# Designing a nanobody against an SH3 domain-containing protein from Paracoccaceae

The most distinctive feature of this site is a tyrosine on a helix with an aspartate right beside it: a broad aromatic ring next to a negative charge. The target is an SH3 domain-containing protein from Paracoccaceae, and the binder is a nanobody. No laboratory measurement stands behind this account: the structures are modelled, and every verdict on binding comes from a computer's estimate of the interface.

Target sequence: MSASAVMAEVTTPQPGTQERGDILDAVRVMVGYDLGGPIEFTGVGLQIENGFGFVQATATRPGGLAINIDETPLVLRDGISPDFIDGTSVQAFITQAGGDWYVHAYAVGATDVWWIGDPYCTDYAAFLPEQAC

That tyrosine is the target's Y33, and its neighbor is D34. Close by are greasy M30, the charged pair R77 and D78, a strand running through V103, H104 and Y106, and W114 in a loop.

Starting binder sequence: EVQLQESGGGLVQAGGSLRLSCAASGRIDDDYSMGWFRQAPGKEREFVAEIKWSDDSTYYADSVKGRFTISRDNAKNTVYLQMNSLKPEDTAVYYCAARRIRGVVEFYWGQGTQVTVSS

Folding the sequences together gives this model.
Amino acid sequence: MSASAVMAEVTTPQPGTQERGDILDAVRVMVGYDLGGPIEFTGVGLQIENGFGFVQATATRPGGLAINIDETPLVLRDGISPDFIDGTSVQAFITQAGGDWYVHAYAVGATDVWWIGDPYCTDYAAFLPEQAC
Amino acid sequence: EVQLQESGGGLVQAGGSLRLSCAASGRIDDDYSMGWFRQAPGKEREFVAEIKWSDDSTYYADSVKGRFTISRDNAKNTVYLQMNSLKPEDTAVYYCAARRIRGVVEFYWGQGTQVTVSS
């Protein structure tokens, strides 16, 4: 039974740090593409390890105001029925290259738990429930 | 699972043109769109252009409208980005992306191709 020496641990960048801001900005680009801007996040969960990470948040308009789903690009551009959009919760897998964070996969208003299991177990297992992978 | 390979990047003088290609190695069907994002050094990755596989409808960032055209070749599972009237500000790594539109949005990213526009 070999123990893997884990030199890097899952960490949570603190509010107010540059790294947390950079991560949330990267996610905001994609969420803004779906919901239209401006976007603020509440209820932020953020974990990173070894250039990979997982973000969970709720998207709002400035001041914590609700987003009108009917007016968003998801509905108007993509033709997704509002009935298939469950609020503005966000889950995103992120990856780092060259010092910059990118979104690998995400969903807004997901109606299922899409992030649990493959293909995300290869790089993101540390952020998922024990039984997911 | 979709794997994407970009090509066509390079060095070009301002005012010139380049065409990027992105070939997908998985099944792309009407639930997908394909498109392009770009990232300049020190800047966030930004949307450039997208084409829906179902009906060829297209979307462009304001900064490239009128200069860039996205198109596809369904038989080759390939999307193209024709970039005309290039400016130094267009210098970036260009990433091909594919996303499933229905339900959960899943993104697949290429590894990127460098476009450098010299003045």

In the modelled starting complex, binder residues F47, E50 and R99 all meet the target's Y33. R99, in CDR3, also forms salt bridges with D34 and D78. K52 and Y59, in CDR2, hydrogen-bond to the backbone of R77. Further along CDR3, V104 rests on W114, V105 on Y106, and F107 on M30 and Y106. This design is the first reference. Each candidate changes the current reference, and replaces it only if it ranks higher.

## K52W

Changing the binder's K52 to tryptophan is predicted to weaken binding, so the reference stays. In CDR2, K52 reaches the backbone of the target's R77 with a hydrogen bond. The model gives no reliable placement for W52, but tryptophan lacks lysine's positive charge, which probably suits a spot beside the acidic D78.

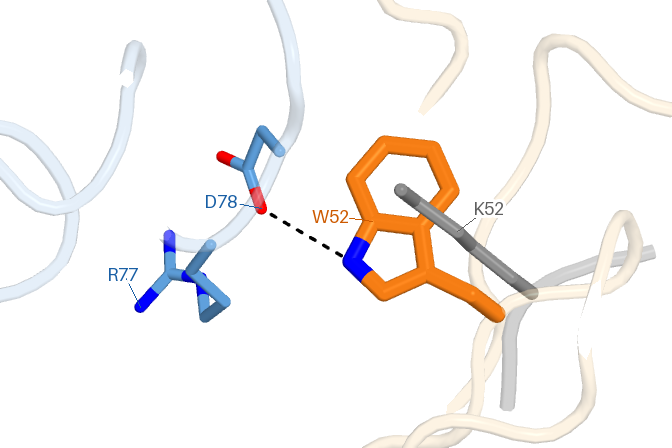
Close-up of K52W, with the old side chain in gray, the new one in orange, and the target's R77 and D78 in blue. Dashes in these pictures mark polar contacts in a single prediction; the discussion ignores those that don't recur across predictions.

## V104Q

With V104 changed to glutamine, the candidate ranks level with the reference, which is kept. The CDR3 valine lies against the target's W114. Where Q104 sits is uncertain, but the result suggests that this contact does not strictly require a greasy side chain.

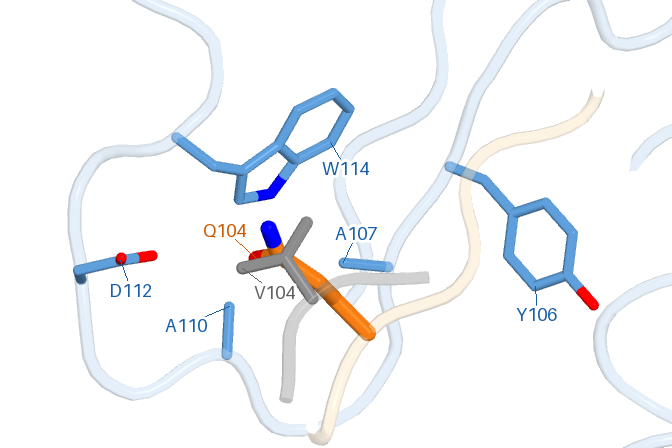
Close-up of V104Q near the target's Y106, A107, A110, D112 and W114.

## E50F, K52Y and V104I

This candidate carries three changes and ranks lower than the reference, which remains in place. E50 gives up a hydrogen bond to the target's Y33, K52 its bond to the backbone of R77, and V104 becomes a slightly larger greasy residue near W114. The new contacts cannot be read with confidence. Losing two charged side chains may contribute, but the changes arrive together and the blame cannot be divided.

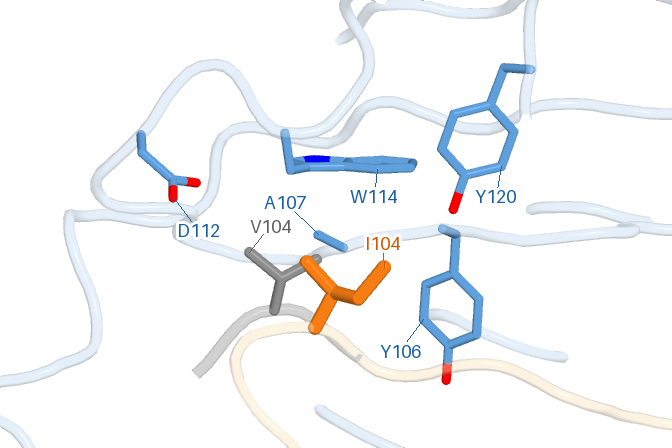
Close-up of the V104I change, with the target's Y106, A107, D112, W114 and Y120.

## K52T

Shortening K52 to threonine is predicted to impair binding, and the reference is unchanged. The lysine's hydrogen bond to the backbone of the target's R77 is again what is at stake, though the new pose is unclear. Threonine is polar but short and uncharged, so polarity alone is probably not enough here.

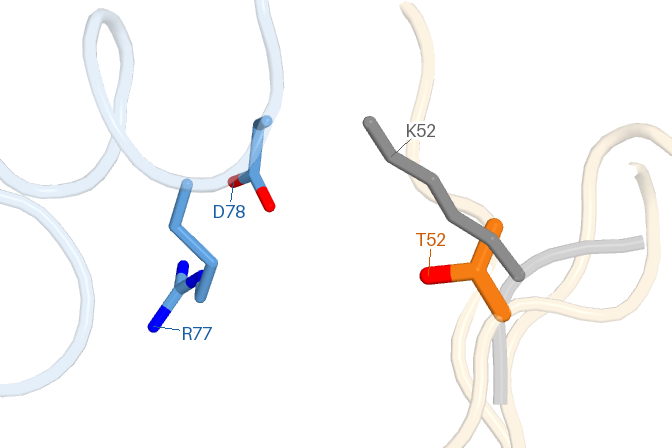
Close-up of K52T beside the target's R77 and D78.

## V105I

Changing V105 to isoleucine is predicted to strengthen binding by a wide margin, and this candidate becomes the new reference. In CDR3, V105 packs against the target's Y106. I105 keeps that contact, adds L74, and pairs backbone to backbone with Y106; nearby, F107 also gains contact with V103. The likely benefit is size: isoleucine is one carbon larger than valine and just as greasy.

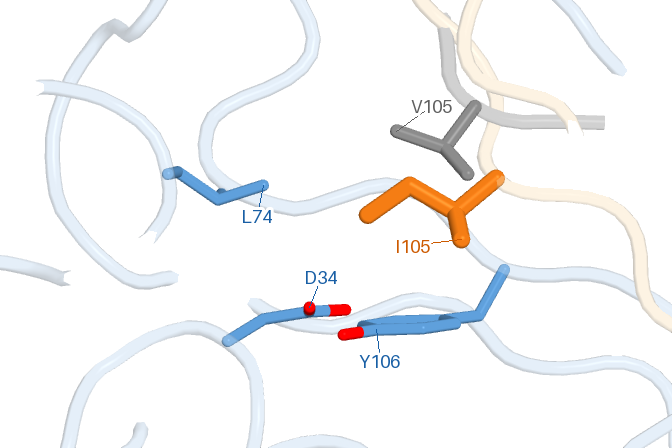
Close-up of V105I with the target's D34, L74 and Y106.

## E50N

Replacing E50 with asparagine is predicted to weaken binding severely, so the V105I design remains the reference. From CDR2, E50 both hydrogen-bonds to the target's Y33 and lies against it. No trustworthy pose shows what N50 does instead. Asparagine is shorter and uncharged, and may no longer serve Y33 as well.

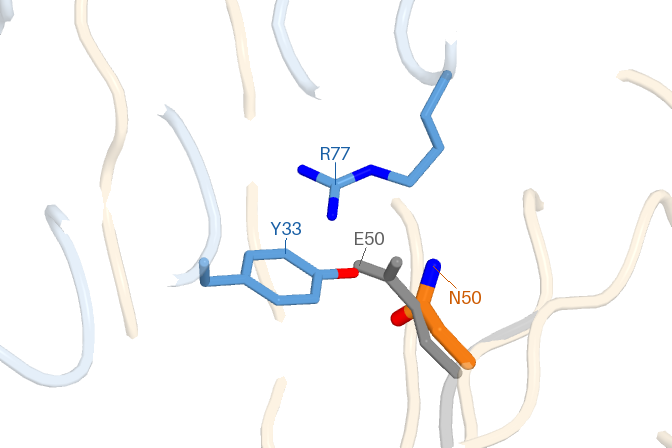
Close-up of E50N with the target's Y33 and R77.

## S33A

Swapping S33 for alanine makes the candidate rank far lower, and the reference holds. This CDR1 serine has no steady contact with the target, and the candidate's own pose is unreliable. The contacts therefore do not explain the drop. An indirect effect, through the loss of the serine's hydroxyl within the binder, is only a possibility.

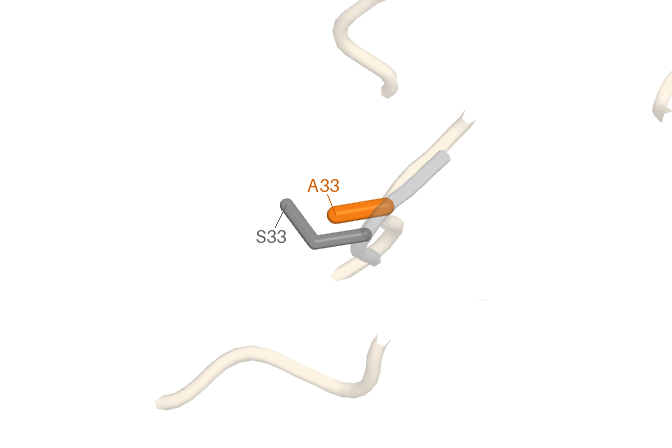
Close-up of S33A, where no target residue is close enough to be drawn.

## R99L

Changing R99 to leucine is predicted to impair binding greatly, and the reference does not move. The CDR3 arginine packs on the target's Y33 and forms salt bridges with D34 and D78, despite the like charge of R77 nearby. The leucine's placement is unsettled, but it carries no charge to offer those two acids, which probably accounts for much of the loss.

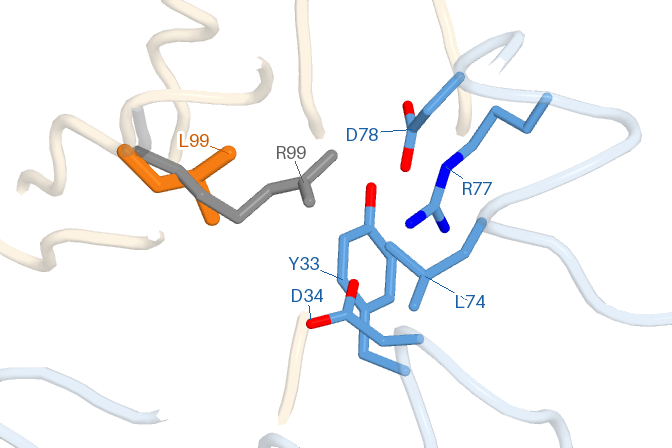
Close-up of R99L, with the variant laid onto the earlier design's pose and the target's Y33, D34, L74, R77 and D78 shown.

## F107I

With F107 changed to isoleucine, predicted binding is essentially unchanged, so the reference is retained. F107 touches the target's M30, V103, H104 and Y106. I107 keeps all but the side-chain packing on H104, and the backbone pairing with H104 survives. Elsewhere, R99 trades its D78 salt bridge for a hydrogen bond to Y106, and I101 loses contact with D78 and I80. A smaller greasy side chain seems to serve about as well as the aromatic one.

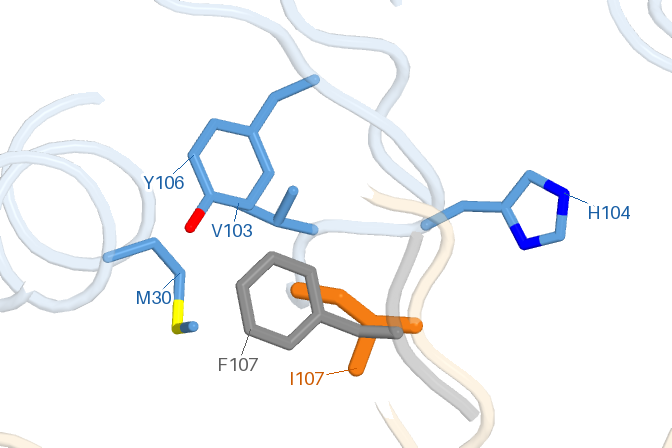
Close-up of F107I with the target's M30, V103, H104 and Y106.

## Y59W

Exchanging Y59 for tryptophan leaves the ranking about where it was, and the reference stands. In CDR2, Y59 packs on the target's R77, and W59 does the same. One large aromatic ring replaces another, which plausibly explains why so little changes.

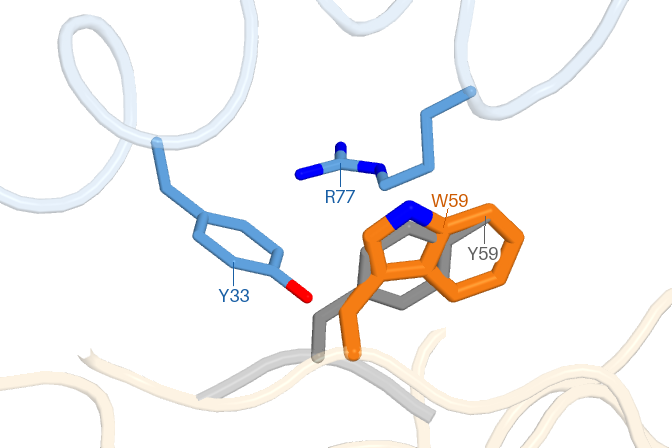
Close-up of Y59W with the target's Y33 and R77.

## D31T, S33A and F107I

Together, these three changes are predicted to improve binding, and the candidate becomes the new reference. T31 and A33, both in CDR1, have no steady contact with the target, just like the residues they replace. I107 again packs on the target's M30, V103 and Y106. R99 loses its salt bridges with D34 and D78, and K52 its bond to the backbone of R77, so the contacts do not explain the gain. On the previous reference, F107I alone is neutral and S33A alone is strongly unfavorable, which points to D31T or to the combination without settling which.

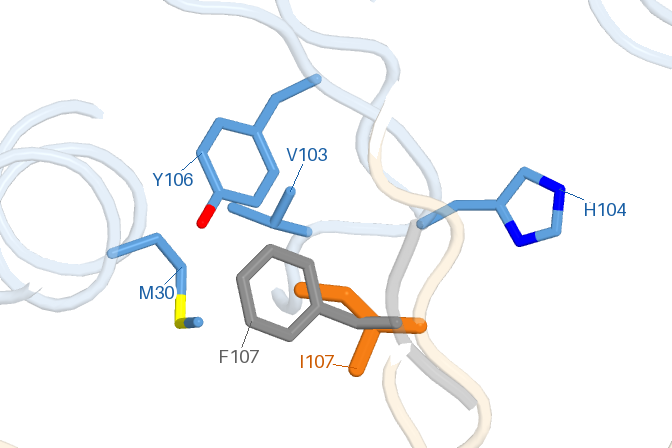
Close-up of the F107I change with the target's M30, V103, H104 and Y106.

## K52W on the new reference

Placed in this new background, K52W ranks far lower, and the reference is not replaced. Here K52 forms a salt bridge with the target's D78, while W52 merely packs against that residue. An uncharged ring probably makes a poor substitute for a positive charge facing an acid.

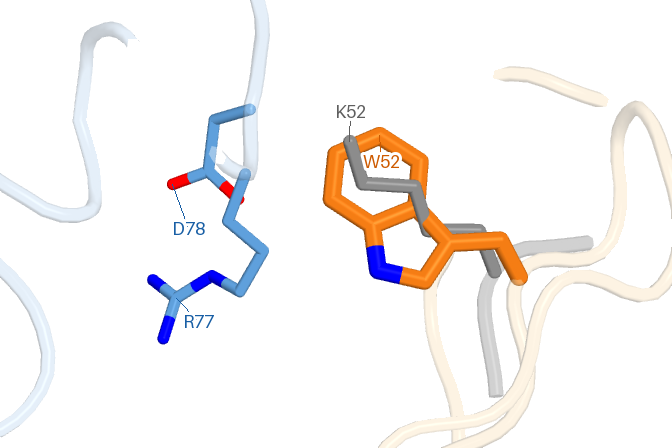
Close-up of K52W in the new background, with the target's R77 and D78.

## I107L

Turning I107 into leucine is predicted to weaken binding sharply, so the reference is kept. L107 still packs on the target's M30 and V103 and retains the backbone pairing with H104, but it loses Y106. Leucine and isoleucine have the same size and similar greasiness, so the difference probably lies in where the side chain branches.

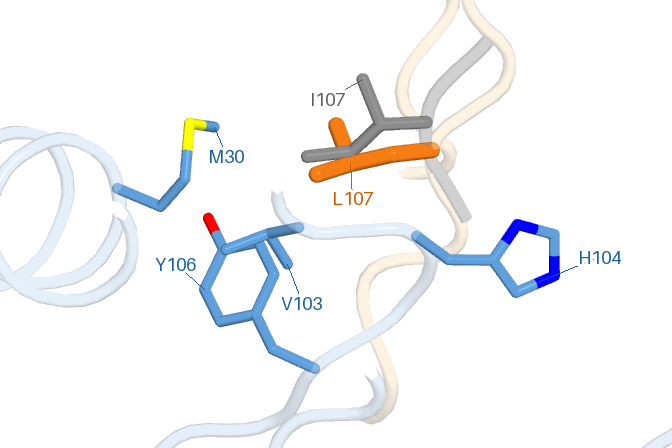
Close-up of I107L with the target's M30, V103, H104 and Y106.

## R102G

Replacing R102 with glycine yields a candidate that ranks higher, and it takes over as the reference. Neither residue has a steady contact with the target from this CDR3 position. K52 regains its hydrogen bond to the backbone of R77, but that alone hardly explains the result. Glycine's extra backbone freedom may help the loop settle, though this is conjecture.

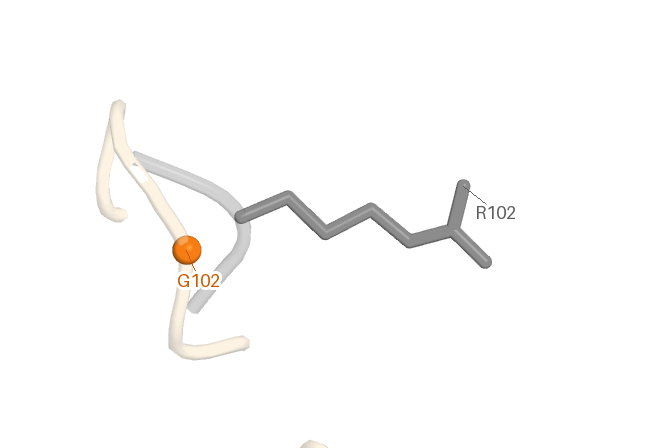
Close-up of R102G, where no target residue is close enough to be drawn.

## Y59I, R99L and I107V

This trio is predicted to impair binding, and the reference remains. I59 still packs on the target's R77. L99 keeps Y33 but loses the hydrogen bond to Y106, and V107 keeps Y106 but loses M30 and V103. K52 also lets go of R77's backbone, while E44 gains a salt bridge with R28. Lost polar contact and a smaller greasy side chain may both matter, but their shares cannot be separated.

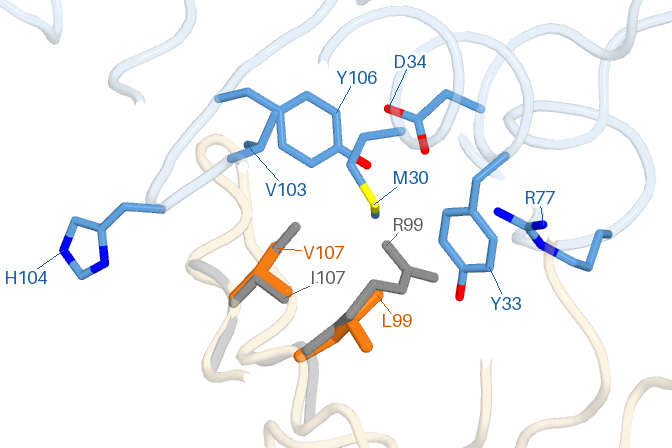
Close-up of the R99L and I107V changes with the target's M30, Y33, D34, R77, V103, H104 and Y106.

## R99D, E106Y and I107D

Combined, these CDR3 changes are predicted to weaken binding drastically, and the reference is untouched. R99 packs on the target's Y33 and hydrogen-bonds to Y106, E106 hydrogen-bonds to Y120, and I107 fills the greasy patch around M30. The new pose cannot be trusted. D99 would bring negative charge toward D34 and D78, and D107 would put charge against greasy residues; either could hurt, and the combination cannot say which does.

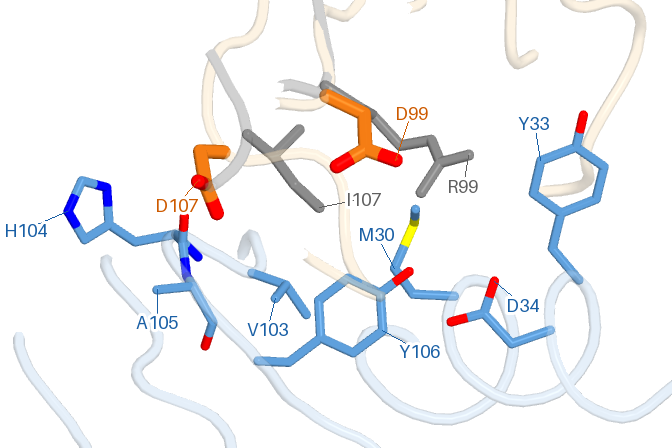
Close-up of the R99D and I107D changes, with the variant laid onto the earlier design's pose and the target's M30, Y33, D34, V103, H104, A105 and Y106 shown.

## I105M

Changing I105 to methionine produces no clear shift in predicted binding, so the reference carries through. M105 keeps both the packing on the target's Y106 and the backbone pairing with it. R99 swaps its hydrogen bond to Y106 for a salt bridge with D78. Methionine is also long and greasy, which probably lets it fill the same role.

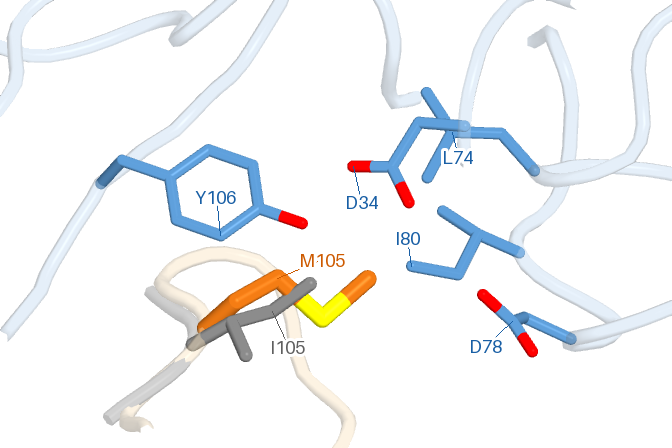
Close-up of I105M with the target's D34, L74, D78, I80 and Y106.

## The best design

The best-ranked design carries D31T, S33A, R102G, V105I and F107I, and is predicted to bind far better than the starting nanobody.

Final binder sequence: EVQLQESGGGLVQAGGSLRLSCAASGRIDDTYAMGWFRQAPGKEREFVAEIKWSDDSTYYADSVKGRFTISRDNAKNTVYLQMNSLKPEDTAVYYCAARRIGGVIEIYWGQGTQVTVSS

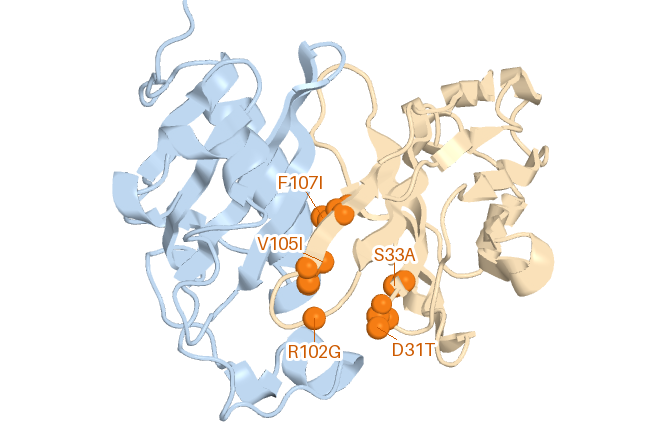
The whole final complex, with the target in pale blue, the binder in pale orange, and the side chains that differ from the start as orange spheres.

## What this target wants from a binder

The predictions favor a binder that meets the target's Y33 and its charged neighbors with matching polar groups, and the strand through Y106 with greasy ones. At position 50, they favor keeping glutamate against Y33; asparagine fares far worse, and phenylalanine appears only in a losing combination. At 52, they favor lysine, whose positive charge suits the surroundings of R77 and D78; tryptophan and threonine both fall short alone. At 99, arginine looks best, since leucine alone is strongly unfavorable and an acid risks repulsion from D34 and D78.

Position 105 favors a longer greasy side chain on Y106, with isoleucine well ahead of valine and methionine about equal to isoleucine. Position 107 favors a greasy side chain that reaches M30, V103 and Y106 together: phenylalanine and isoleucine do so, leucine misses Y106 and ranks far lower, and valine and aspartate appear only in losing combinations. Positions 59 and 104 are more forgiving, accepting tryptophan and glutamine respectively.

Some lessons stay open. R102G helps without a direct contact to explain it, and the value of D31T with S33A is known only alongside F107I. S33A alone is best avoided in the background where it was tried, a reminder that a change can depend on its company.